Substitutions in a minibinder against an XRE-family transcriptional regulator

The starting design is a helical minibinder that lays its second helix across the target, an Actinomycetes transcriptional regulator with an XRE-family HTH domain. All structures and changes in binding here come from computation, not experiment.

Target: MAPVSPTVAAWALGLRVRDKREEAGLSGAAAAKRIGIAAAYLSDVERGKKNLSADRLEVLIEVYDFHEDEAEELRSLREQATRRGWWNKYTAIFSTELLRFFGFEHGADSIHTYDSDLVNGLLQTEDYARAIIESGSPNVRLAEVDRRVAARLTRQKRLTDDPPLHIVSIMSEAALRQQIGGPRVLAGQLMHLERMIETMPESLSLQIVPFEATGHHAMGGSSFHLMSFPSGQLPTLLWQETVTSTQLISDQITVREYSLAHAEATKCALSREDSLQLIRDAYKRL

Starting binder: MDDLDLAFAFIDFAERSEDPRYRYLGRQFLRLVNRAILYSYDFGEFRRFARDLADIFRDKPDVDEARRIYRRARRFVYDEIDRFRRRRR

A model of the two together, with the target as the first chain:
């Protein structure tokens, strides 16, 4: 079972509230008036950005006429949303959106990734991660590098949980060739991938799209994460980064397009066995 | 891709419905389809569920029957996800 995440709990509560309201045909404005809260506040609650007080939740349960079993689930989700996650000590370093991503990732049970030119952060060695963080932005002060590396390594603890976070990773061959941190650092990173594939088959499925592949729609876009959650009622979320922006996307039409792109990239990729051999060949050349 | 075409047709129909119960169900089905795509399995049984839903909407809908079919499709998809997590390939 994935660990409790207050971020996921707040979002799950908001989604349940929004779905119930829309099923009943209530506008956000009408519902907010009946509950006795601002419409903007209800909107933030429905998007998982704010948590209801216990008193406001009880009023909402009555207004929406939730069945008692449903009401107990909502109370549990609200309580879980009050908890703190490991990312809460990093609010001075990371944006609100990145902290939300850490929270969603923490509560995910599986993640599908496409990585166009870098090894995914969940799969990085400390040395590789440090090299990226040191080179990544002129705004990162040297004193912050250690804390940013620590945060990335903390994210990776999900890979050794029981049960572990499941990662289905499609990675371009470019990530095996870009000598982040120099050839020794890259070689150590690639040997680490080999070790993970061999020792963590229930956590990691990794396939490489080789340079010889004739194209797929994901090649034209940035790297992305599709996060799925233990509750069957929670939709898949998309996380993507560009040089100037980060986005957590819940629009399911957009999620569909990225899900299809991931599936197509998978068809263009080498088998898991051939991908492992390509990784071996790559580090032997270094 | 025929299985996904049927699912997409149902979603489009449901999202355009004047009945909010069908719009809600369309959103739930879209969420389910997105999970199914990520596991890249043979969706022959999922296609059958999608066809049953489309037929119900064509024949002037019984929302309770549509909900039952959706719940069966949901169980099928989550069983396949559990099998995927246990398998090695």
């Amino acid at each position: 079972m994935a660990p409790v995440s207050p971020t996921v709990a707040a979002w799950a509560l908001g989604l349940r509230v929004r779905d119930k309201r829309e099923e009943a045909g209530l506008s956000g404005a009408a519902a907010a008036k009946r509950i006795g809260i601002a419409a903007a506040y209800l909107s933030d609650v429905e998007r998982g950005k704010k948590n209801l007080s216990a008193d406001r939740l009880e009023v909402l349960i009555e207004v929406y006429d939730f069945h008692e079993d449903e009401a107990e689930e909502l109370r549990s989700l609200r309580e879980q949303a009050t908890r703190r996650g490991w990312w809460n000590k990093y609010t001075a370093i990371f944006s609100t959106e990145l902290l939300r991503f850490f929270g969603f990732e923490h509560g995910a049970d599986s993640i599908h990734t496409y990585d166009s030119d870098l090894v995914n952060g969940l799969l990085q060695t400390e040395d590789y991660a440090r090299a990226i963080i040191e080179s990544g932005s002129p705004n990162v002060r040297l004193a912050e590098v250690d804390r940013r590396v620590a945060a990335r390594l903390t994210r990776q603890k999900r890979l050794t949980d029981d049960p572990p976070l499941h990662i289905v990773s499609i990675m371009s061959e470019a990530a095996l060739r870009q000598q982040i941190g120099g050839p020794r650092v890259l070689a150590g990173q690639l040997m680490h991938l080999e070790r993970m594939i061999e020792t963590m088959p229930e956590s990691l499925s990794l396939q490489i799209v080789p340079f010889e592949a004739t194209g797929h729609h994901a090649m034209g876009g940035s790297s992305f994460h599709l996060m799925s959650f233990p509750s069957g009622q929670l939709p898949t979320l998309l996380w993507q980064e560009t040089v100037t922006s980060t986005q957590l996307i819940s629009d399911q039409i957009t999620v569909r397009e990225y899900s299809l792109a991931h599936a197509e990239a998978t068809k263009c990729a080498l088998s898991r066995e051939d991908s492992l051999q390509l990784i071996r060949d790559a580090y032997k050349r270094l | 891709m025929d299985d996904l075409d049927l699912a997409f047709a149902f979603i489009d129909f449901a999202e355009r419905s004047e009945d909010p119960r069908y719009r809600y169900l369309g959103r739930q089905f879209l969420r389910l389809v997105n999970r199914a795509i990520l596991y890249s399995y043979d969706f022959g049984e999922f296609r059958r569920f999608a066809r049953d839903l489309a037929d119900i909407f064509r024949d002037k809908p019984d929302v309770d029957e549509a909900r039952r079919i959706y719940r069966r499709a949901r169980r099928f998809v989550y069983d396949e996800i559990d099998r995927f997590r246990r398998r090695r390939r």

On the binder's helix 2, R27 and R31 pair with acidic target residues, N34 hydrogen-bonds to target Q252, and I37, L38 and Y39 lie against a patch that includes target H112, S259 and L260. Helix 1 contributes F8, while helix 4 reaches target E23, D109, V168 and G232. Every substitution is in the binder and is made on the working design, the best one so far.

1. Q: What is the call on R27F/N34W/L38A: keep, cut or indifferent? A: Cut; predicted binding worsens sharply. In the starting design, R27 forms salt bridges with target D19 and E22, N34 hydrogen-bonds to Q252, and L38 rests against H112, L226 and S259. The variant cannot be placed reliably. Lost charge, added bulk and a shortened hydrophobic side chain could each contribute.

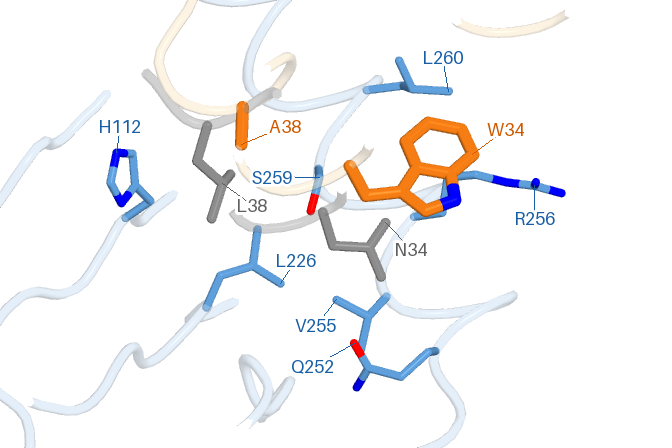
L38A and N34W, overlaid on the earlier design's pose near target H112, Q252 and S259, with old side chains gray, new ones orange and target residues blue. Only one of the repeated predictions is pictured each time, with dashes for its possible hydrogen bonds; some don't hold up in repeat predictions, and the text doesn't count them.

2. Q: What binding outcome is expected for P20Q/S40A/R74L/F84Y? A: Likely comparable to the working design. Binder positions 20 and 74 only graze the target before and after, and loop position 40 stays clear. In helix 4, Y84 brushes target H166 and V168, where F84 sits more firmly against V168. These mostly peripheral changes seem to matter little.

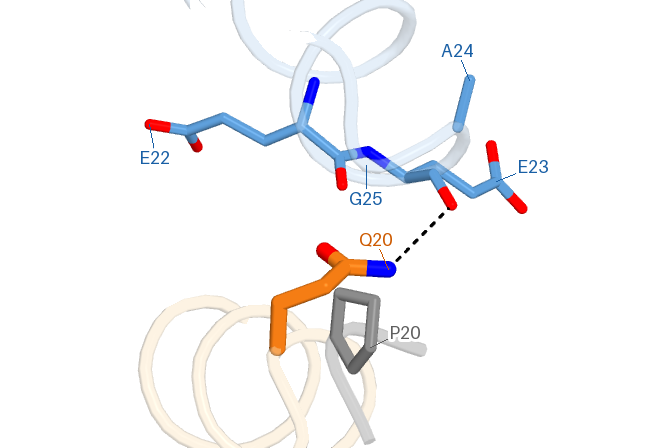
P20Q beside target E22, E23 and G25.

3. Q: Were the binder to carry F8I/R31Q/R85Y/R88Y, how would it fare? A: Likely on par with the working design. I8 keeps target R256 but loses L260. Q31 and Y85 give up salt bridges to target D19 and D109, while Y85 meets H166 and Y88 hydrogen-bonds to R272. Either those bridges are dispensable or the new contacts compensate.

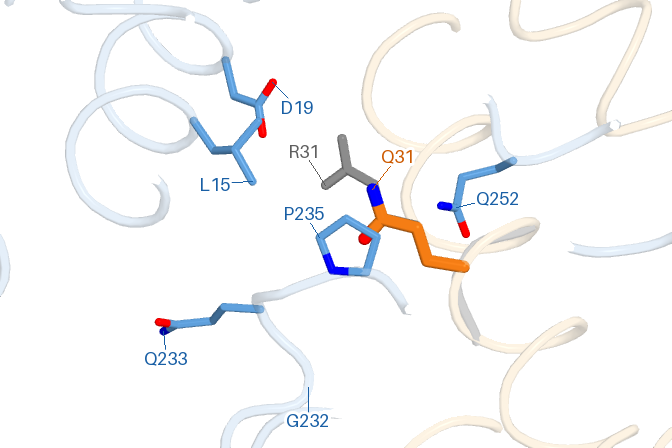
R31Q with target D19, P235 and Q252.

4. Q: Would R27V/R35K/L38P/Y39F outcompete the working design? A: No, it is predicted to lose badly, and no dependable binding arrangement emerges. All the changes fall in helix 2. V27 cannot form salt bridges, F39 lacks the hydroxyl for bonding to target S110, and K35 replaces an arginine bonded to the target's F229 backbone. Proline at 38 may also distort the helix.

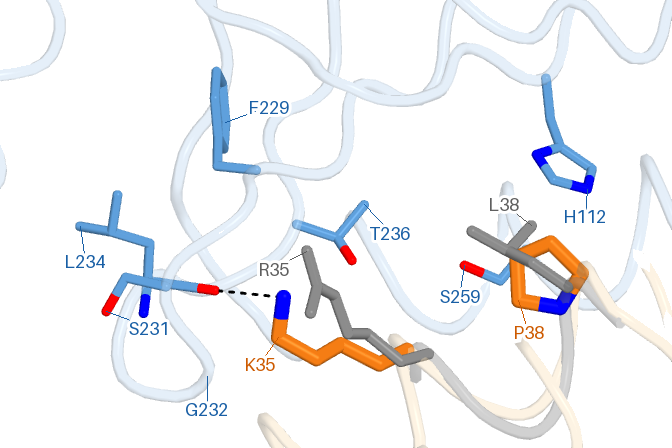
R35K and L38P near target H112, F229 and S259.

5. Q: Does R31N/I69V/R88N bind more tightly than the working design? A: Yes, in the prediction it does. N31 drops the salt bridge to target D19 but stays against P235 and Q252. Position 69 is off the interface. R88 only skims target P201, whereas N88 hydrogen-bonds to R272, and binder R89 now reaches E202. A neutral amide may suit the neighborhood of a target arginine, though no substitution is isolated. This becomes the working design.

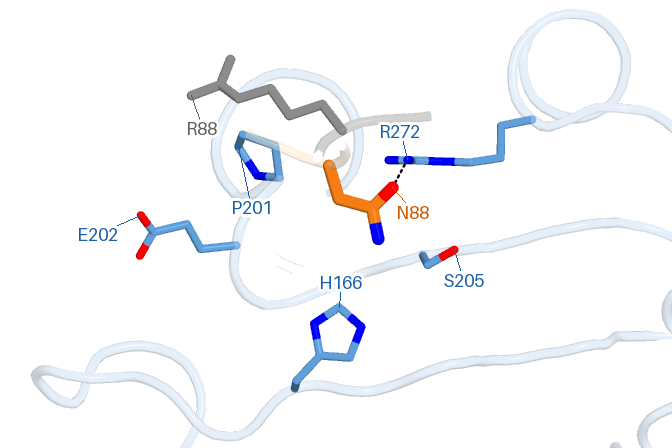
R88N among target P201, E202, S205 and R272.

6. Q: Is Y24V/G44R/D79R/R85H a keep, a cut or indifferent? A: Keep; modelled binding improves. The smaller V24 in helix 2 touches target E23 as well as D19. H85 exchanges the D109 salt bridge for contact with target H166, and binder Y78 regains a bond to the G232 backbone that lapsed in variant 5. R44 and R79 make no lasting contact, so any effect of theirs is probably indirect. All four substitutions carry forward.

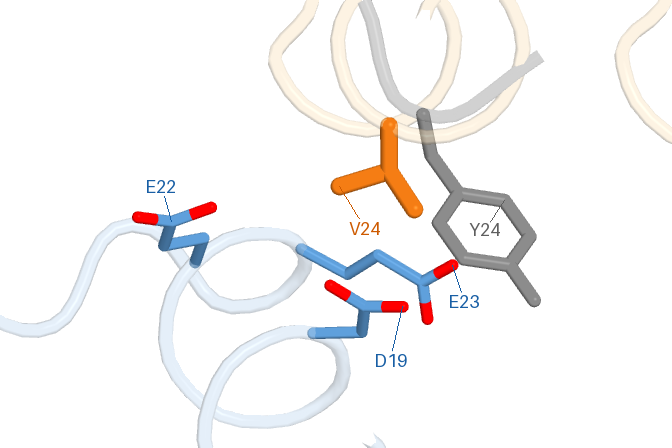
Y24V next to target D19, E22 and E23.

7. Q: What is expected of R27Y/I37N/F84L relative to the working design? A: Likely severely impaired, with no trustworthy model of the complex. Y27 cannot reproduce the charge pairing with target D19 and E22. N37 is polar where isoleucine lies against target S259 and L260, and L84 removes the ring beside V168. The damage cannot be assigned to any one change.

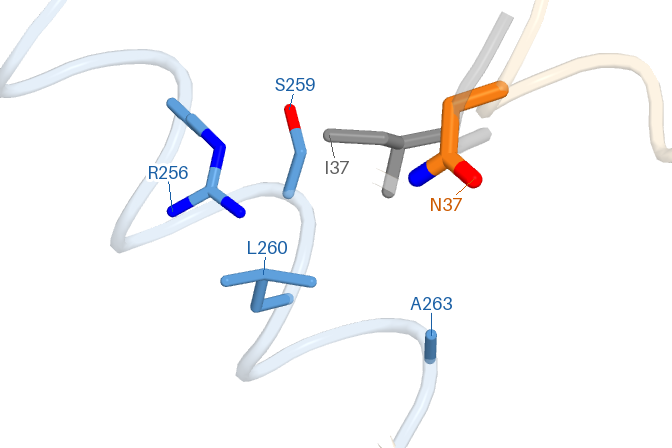
I37N near target R256, S259 and L260.

8. Q: How would a binder carrying F8L/R21E/N88S fare? A: Likely worse than the working design. L8 only grazes target R256, and S88, like the asparagine in the working design, contacts little. R21 lies against target E23, but E21 loses that contact. Repulsion between the glutamates is a reasonable explanation, though weaker packing at position 8 may share the blame.

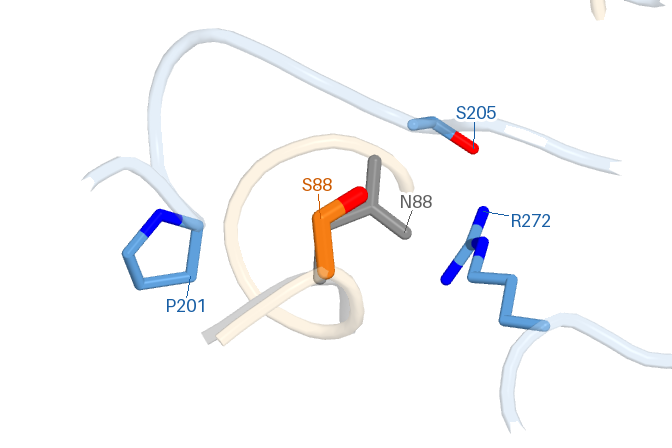
N88S with target P201, S205 and R272.

9. Q: Would V24S/N31H/Y39I beat the working design for the target? A: No, it would plausibly lose. S24 trades valine's packing for a hydrogen bond to target E23, and H31 keeps the same neighbors as N31. I39 loses both the hydrogen bond to target S110 and the contact with H112. Tyrosine's reach and hydroxyl are therefore the most evident loss.

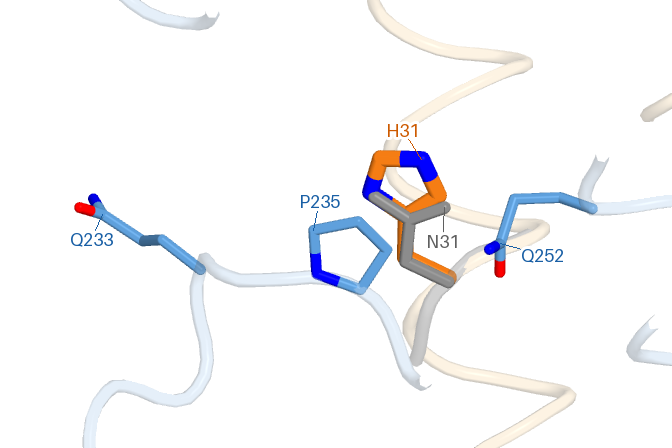
N31H beside target Q233, P235 and Q252.

10. Q: Is N31Y/H85Y/N88R a tighter binder than the working design? A: No, computed binding is essentially unchanged. Y31 adds a hydrogen bond to target R18, and Y85 retains H166. R88 hydrogen-bonds to target S205 but brings its positive charge close to R272. The added bonds may be offset by that repulsion, or may be worth little.

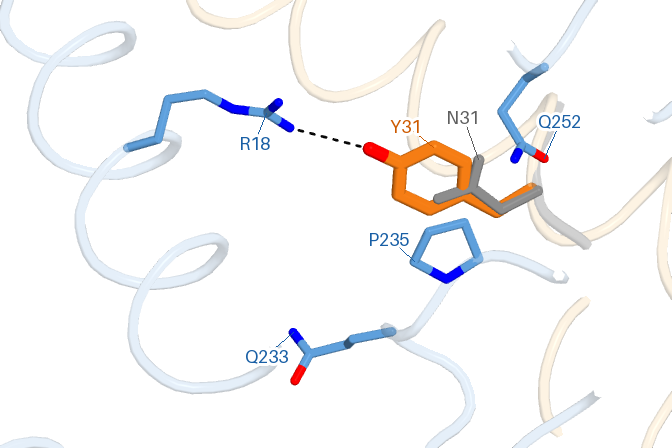
N31Y with target R18, P235 and Q252.

11. Q: Keep, cut or indifferent for R35E/H85Y/N88R? A: Cut; predicted binding worsens. Y85 and R88 make the same contacts as in variant 10, which points toward R35E. In the working design, R35 pairs with target D109 and bonds to the F229 backbone. E35 bonds to target S228 and T236 instead, but its negative charge is probably unwelcome near D109.

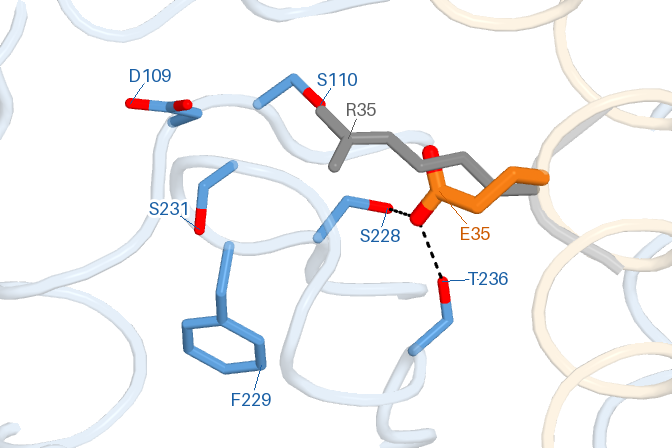
R35E among target D109, S228, F229 and T236.

12. Q: What outcome is expected for N31Y/Y78F/H85Y/N88R? A: Likely comparable to the working design. This is variant 10 plus Y78F, and R88 now only brushes the target. F78 still lies against target G232 but cannot hydrogen-bond to its backbone. Since both variants fare alike, the hydroxyl at binder position 78 appears dispensable.

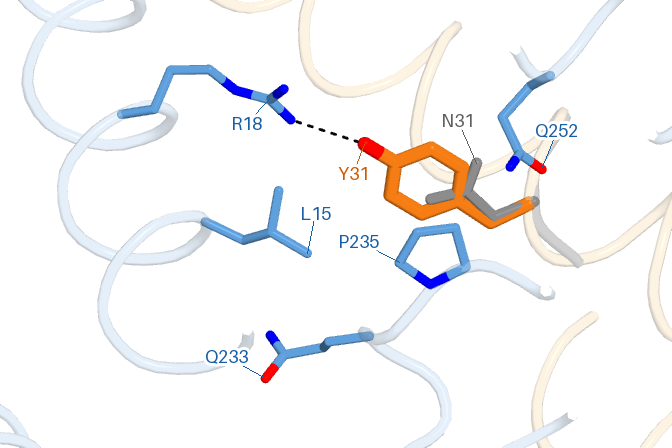
N31Y near target L15, R18, P235 and Q252.

13. Q: Were the binder to carry R35L/Y41S/Y78R, how would it compare? A: Likely better than the working design. L35 abandons arginine's polar contacts and settles against target G232, while R78 hydrogen-bonds to the S231 backbone. Loop position 41 remains off the interface, and binder Y39 gains contact with target S228. Leucine and arginine may fit this target loop well as a pair, but their shares are unresolved. All three substitutions carry forward.

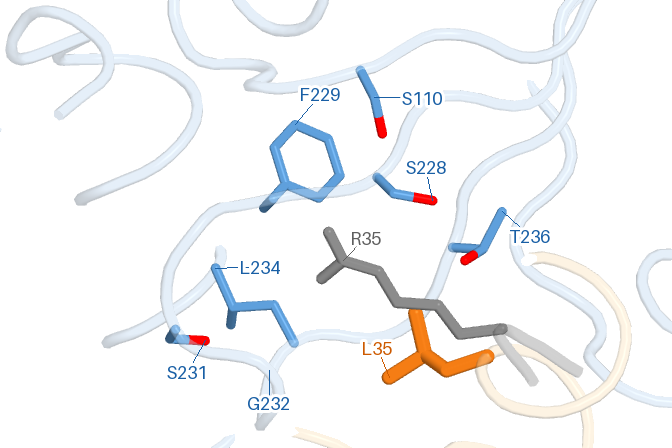
R35L with target S228, F229, S231 and G232.

14. Q: Would N34K/L35K/F84W outcompete the working design? A: No, it is expected to lose by a wide margin, and its position on the target is uncertain. K34 replaces the amide that bonds to both the backbone and side chain of target Q252, and puts positive charge near R256. K35 replaces the leucine against target G232, and W84 enlarges the ring beside V168. Any of these could disrupt the fit.

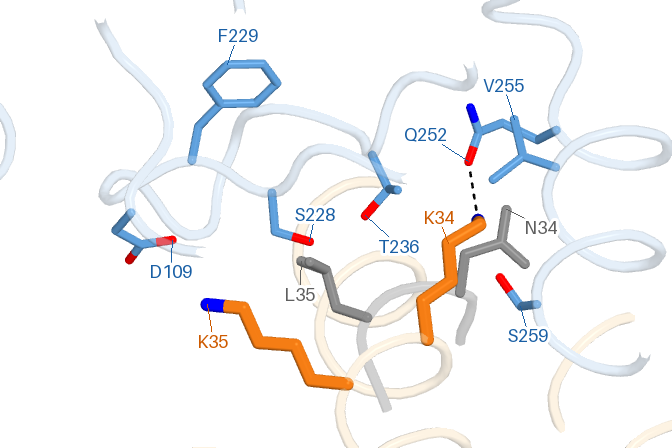
N34K and L35K near target D109, S228, Q252 and V255.

15. Q: Does M1Q/I37V/L38E bind the target more tightly than the working design? A: No; modelled binding is weaker. Position 1 gives up only a glancing contact. The shorter V37 no longer reaches target S259 and L260. E38 hydrogen-bonds to target H112 and S259, but these bonds apparently fail to repay the lost hydrophobic packing and the cost of taking a carboxylate out of water.

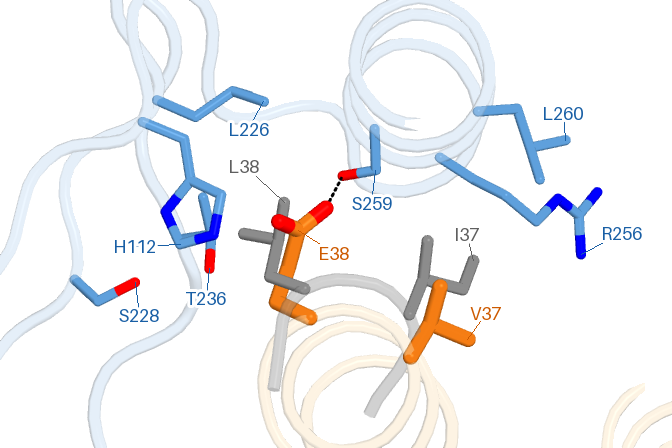
L38E and I37V with target H112, S259 and L260.

16. Q: What is the call on R21I/R27M/L30I/R67Y? A: Cut; binding is predicted to worsen. I21 still touches target E23, but I30 loses R256. M27 leans on target Q252 instead of pairing with D19 and E22, and Y67 reduces the E23 salt bridge to a hydrogen bond. Stripping positive charge from opposite this acidic helix is the probable cause, consistent with the other variants that replace R27.

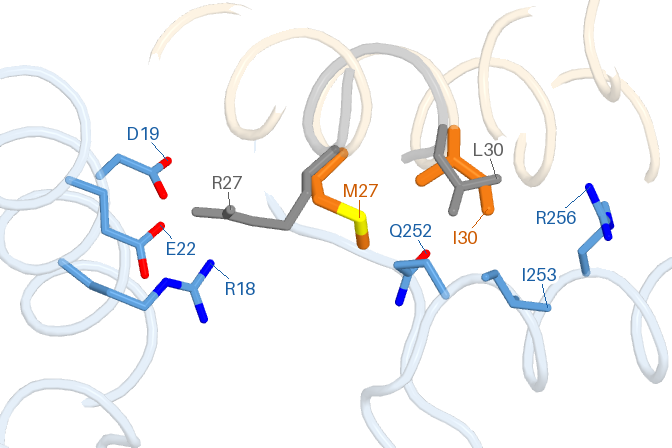
L30I and R27M near target D19, E22, Q252 and R256.

17. Q: What is the expected result of F8W/N31I/R78L? A: Likely comparable to the working design. W8 keeps target R256, and I31 keeps P235 and Q252. L78 loses the hydrogen bond to the target's S231 backbone, but binder R74 takes it over, which may explain the tolerance.

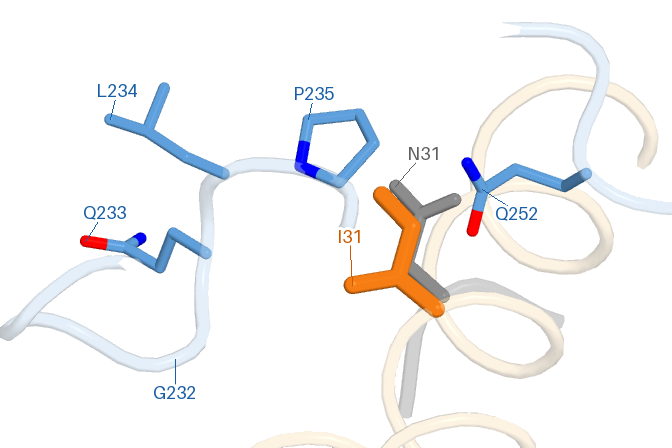
N31I beside target G232, P235 and Q252.

The best design overall is variant 13, predicted to bind far better than the start and with a confidently modelled interface. It carries Y24V/R31N/R35L/Y41S/G44R/I69V/Y78R/D79R/R85H/R88N.

Final binder: MDDLDLAFAFIDFAERSEDPRYRVLGRQFLNLVNLAILYSSDFREFRRFARDLADIFRDKPDVDEARRVYRRARRFVRREIDRFHRRNR

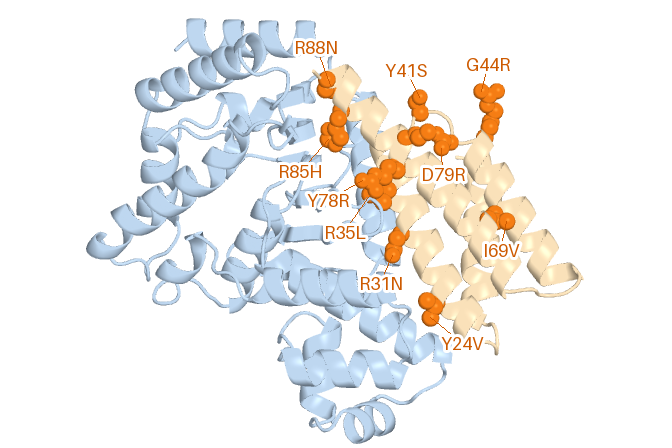
The final complex, with the target pale blue, the binder pale orange and side chains that differ from the start as orange spheres.

For this target, the predictions favor an interface carried by binder helix 2: R27 against target D19 and E22, the small amide N34 against Q252, hydrophobic I37 and L38 across H112, S259 and L260, and Y39 reaching S110. Every variant that changes one of these fares worse, although always with other substitutions present. Binder R21 and R67 supply further positive charge by target E23, and L30 lies against Q252, I253 and R256.

Around that core, the favored combination has valine at binder position 24, leucine at 35 against the target's G232 loop, and a neutral amide at 88 near R272. Phenylalanine or tyrosine looks safest at 84, while positions 8, 31, 78 and 85 accept several side chains. The predictions argue against acidic residues at binder positions 21, 35 and 38, lysine at 35, bulky or charged residues at 34, proline at 38, and smaller or more polar side chains at 37 and 38, even where a substitution adds hydrogen bonds.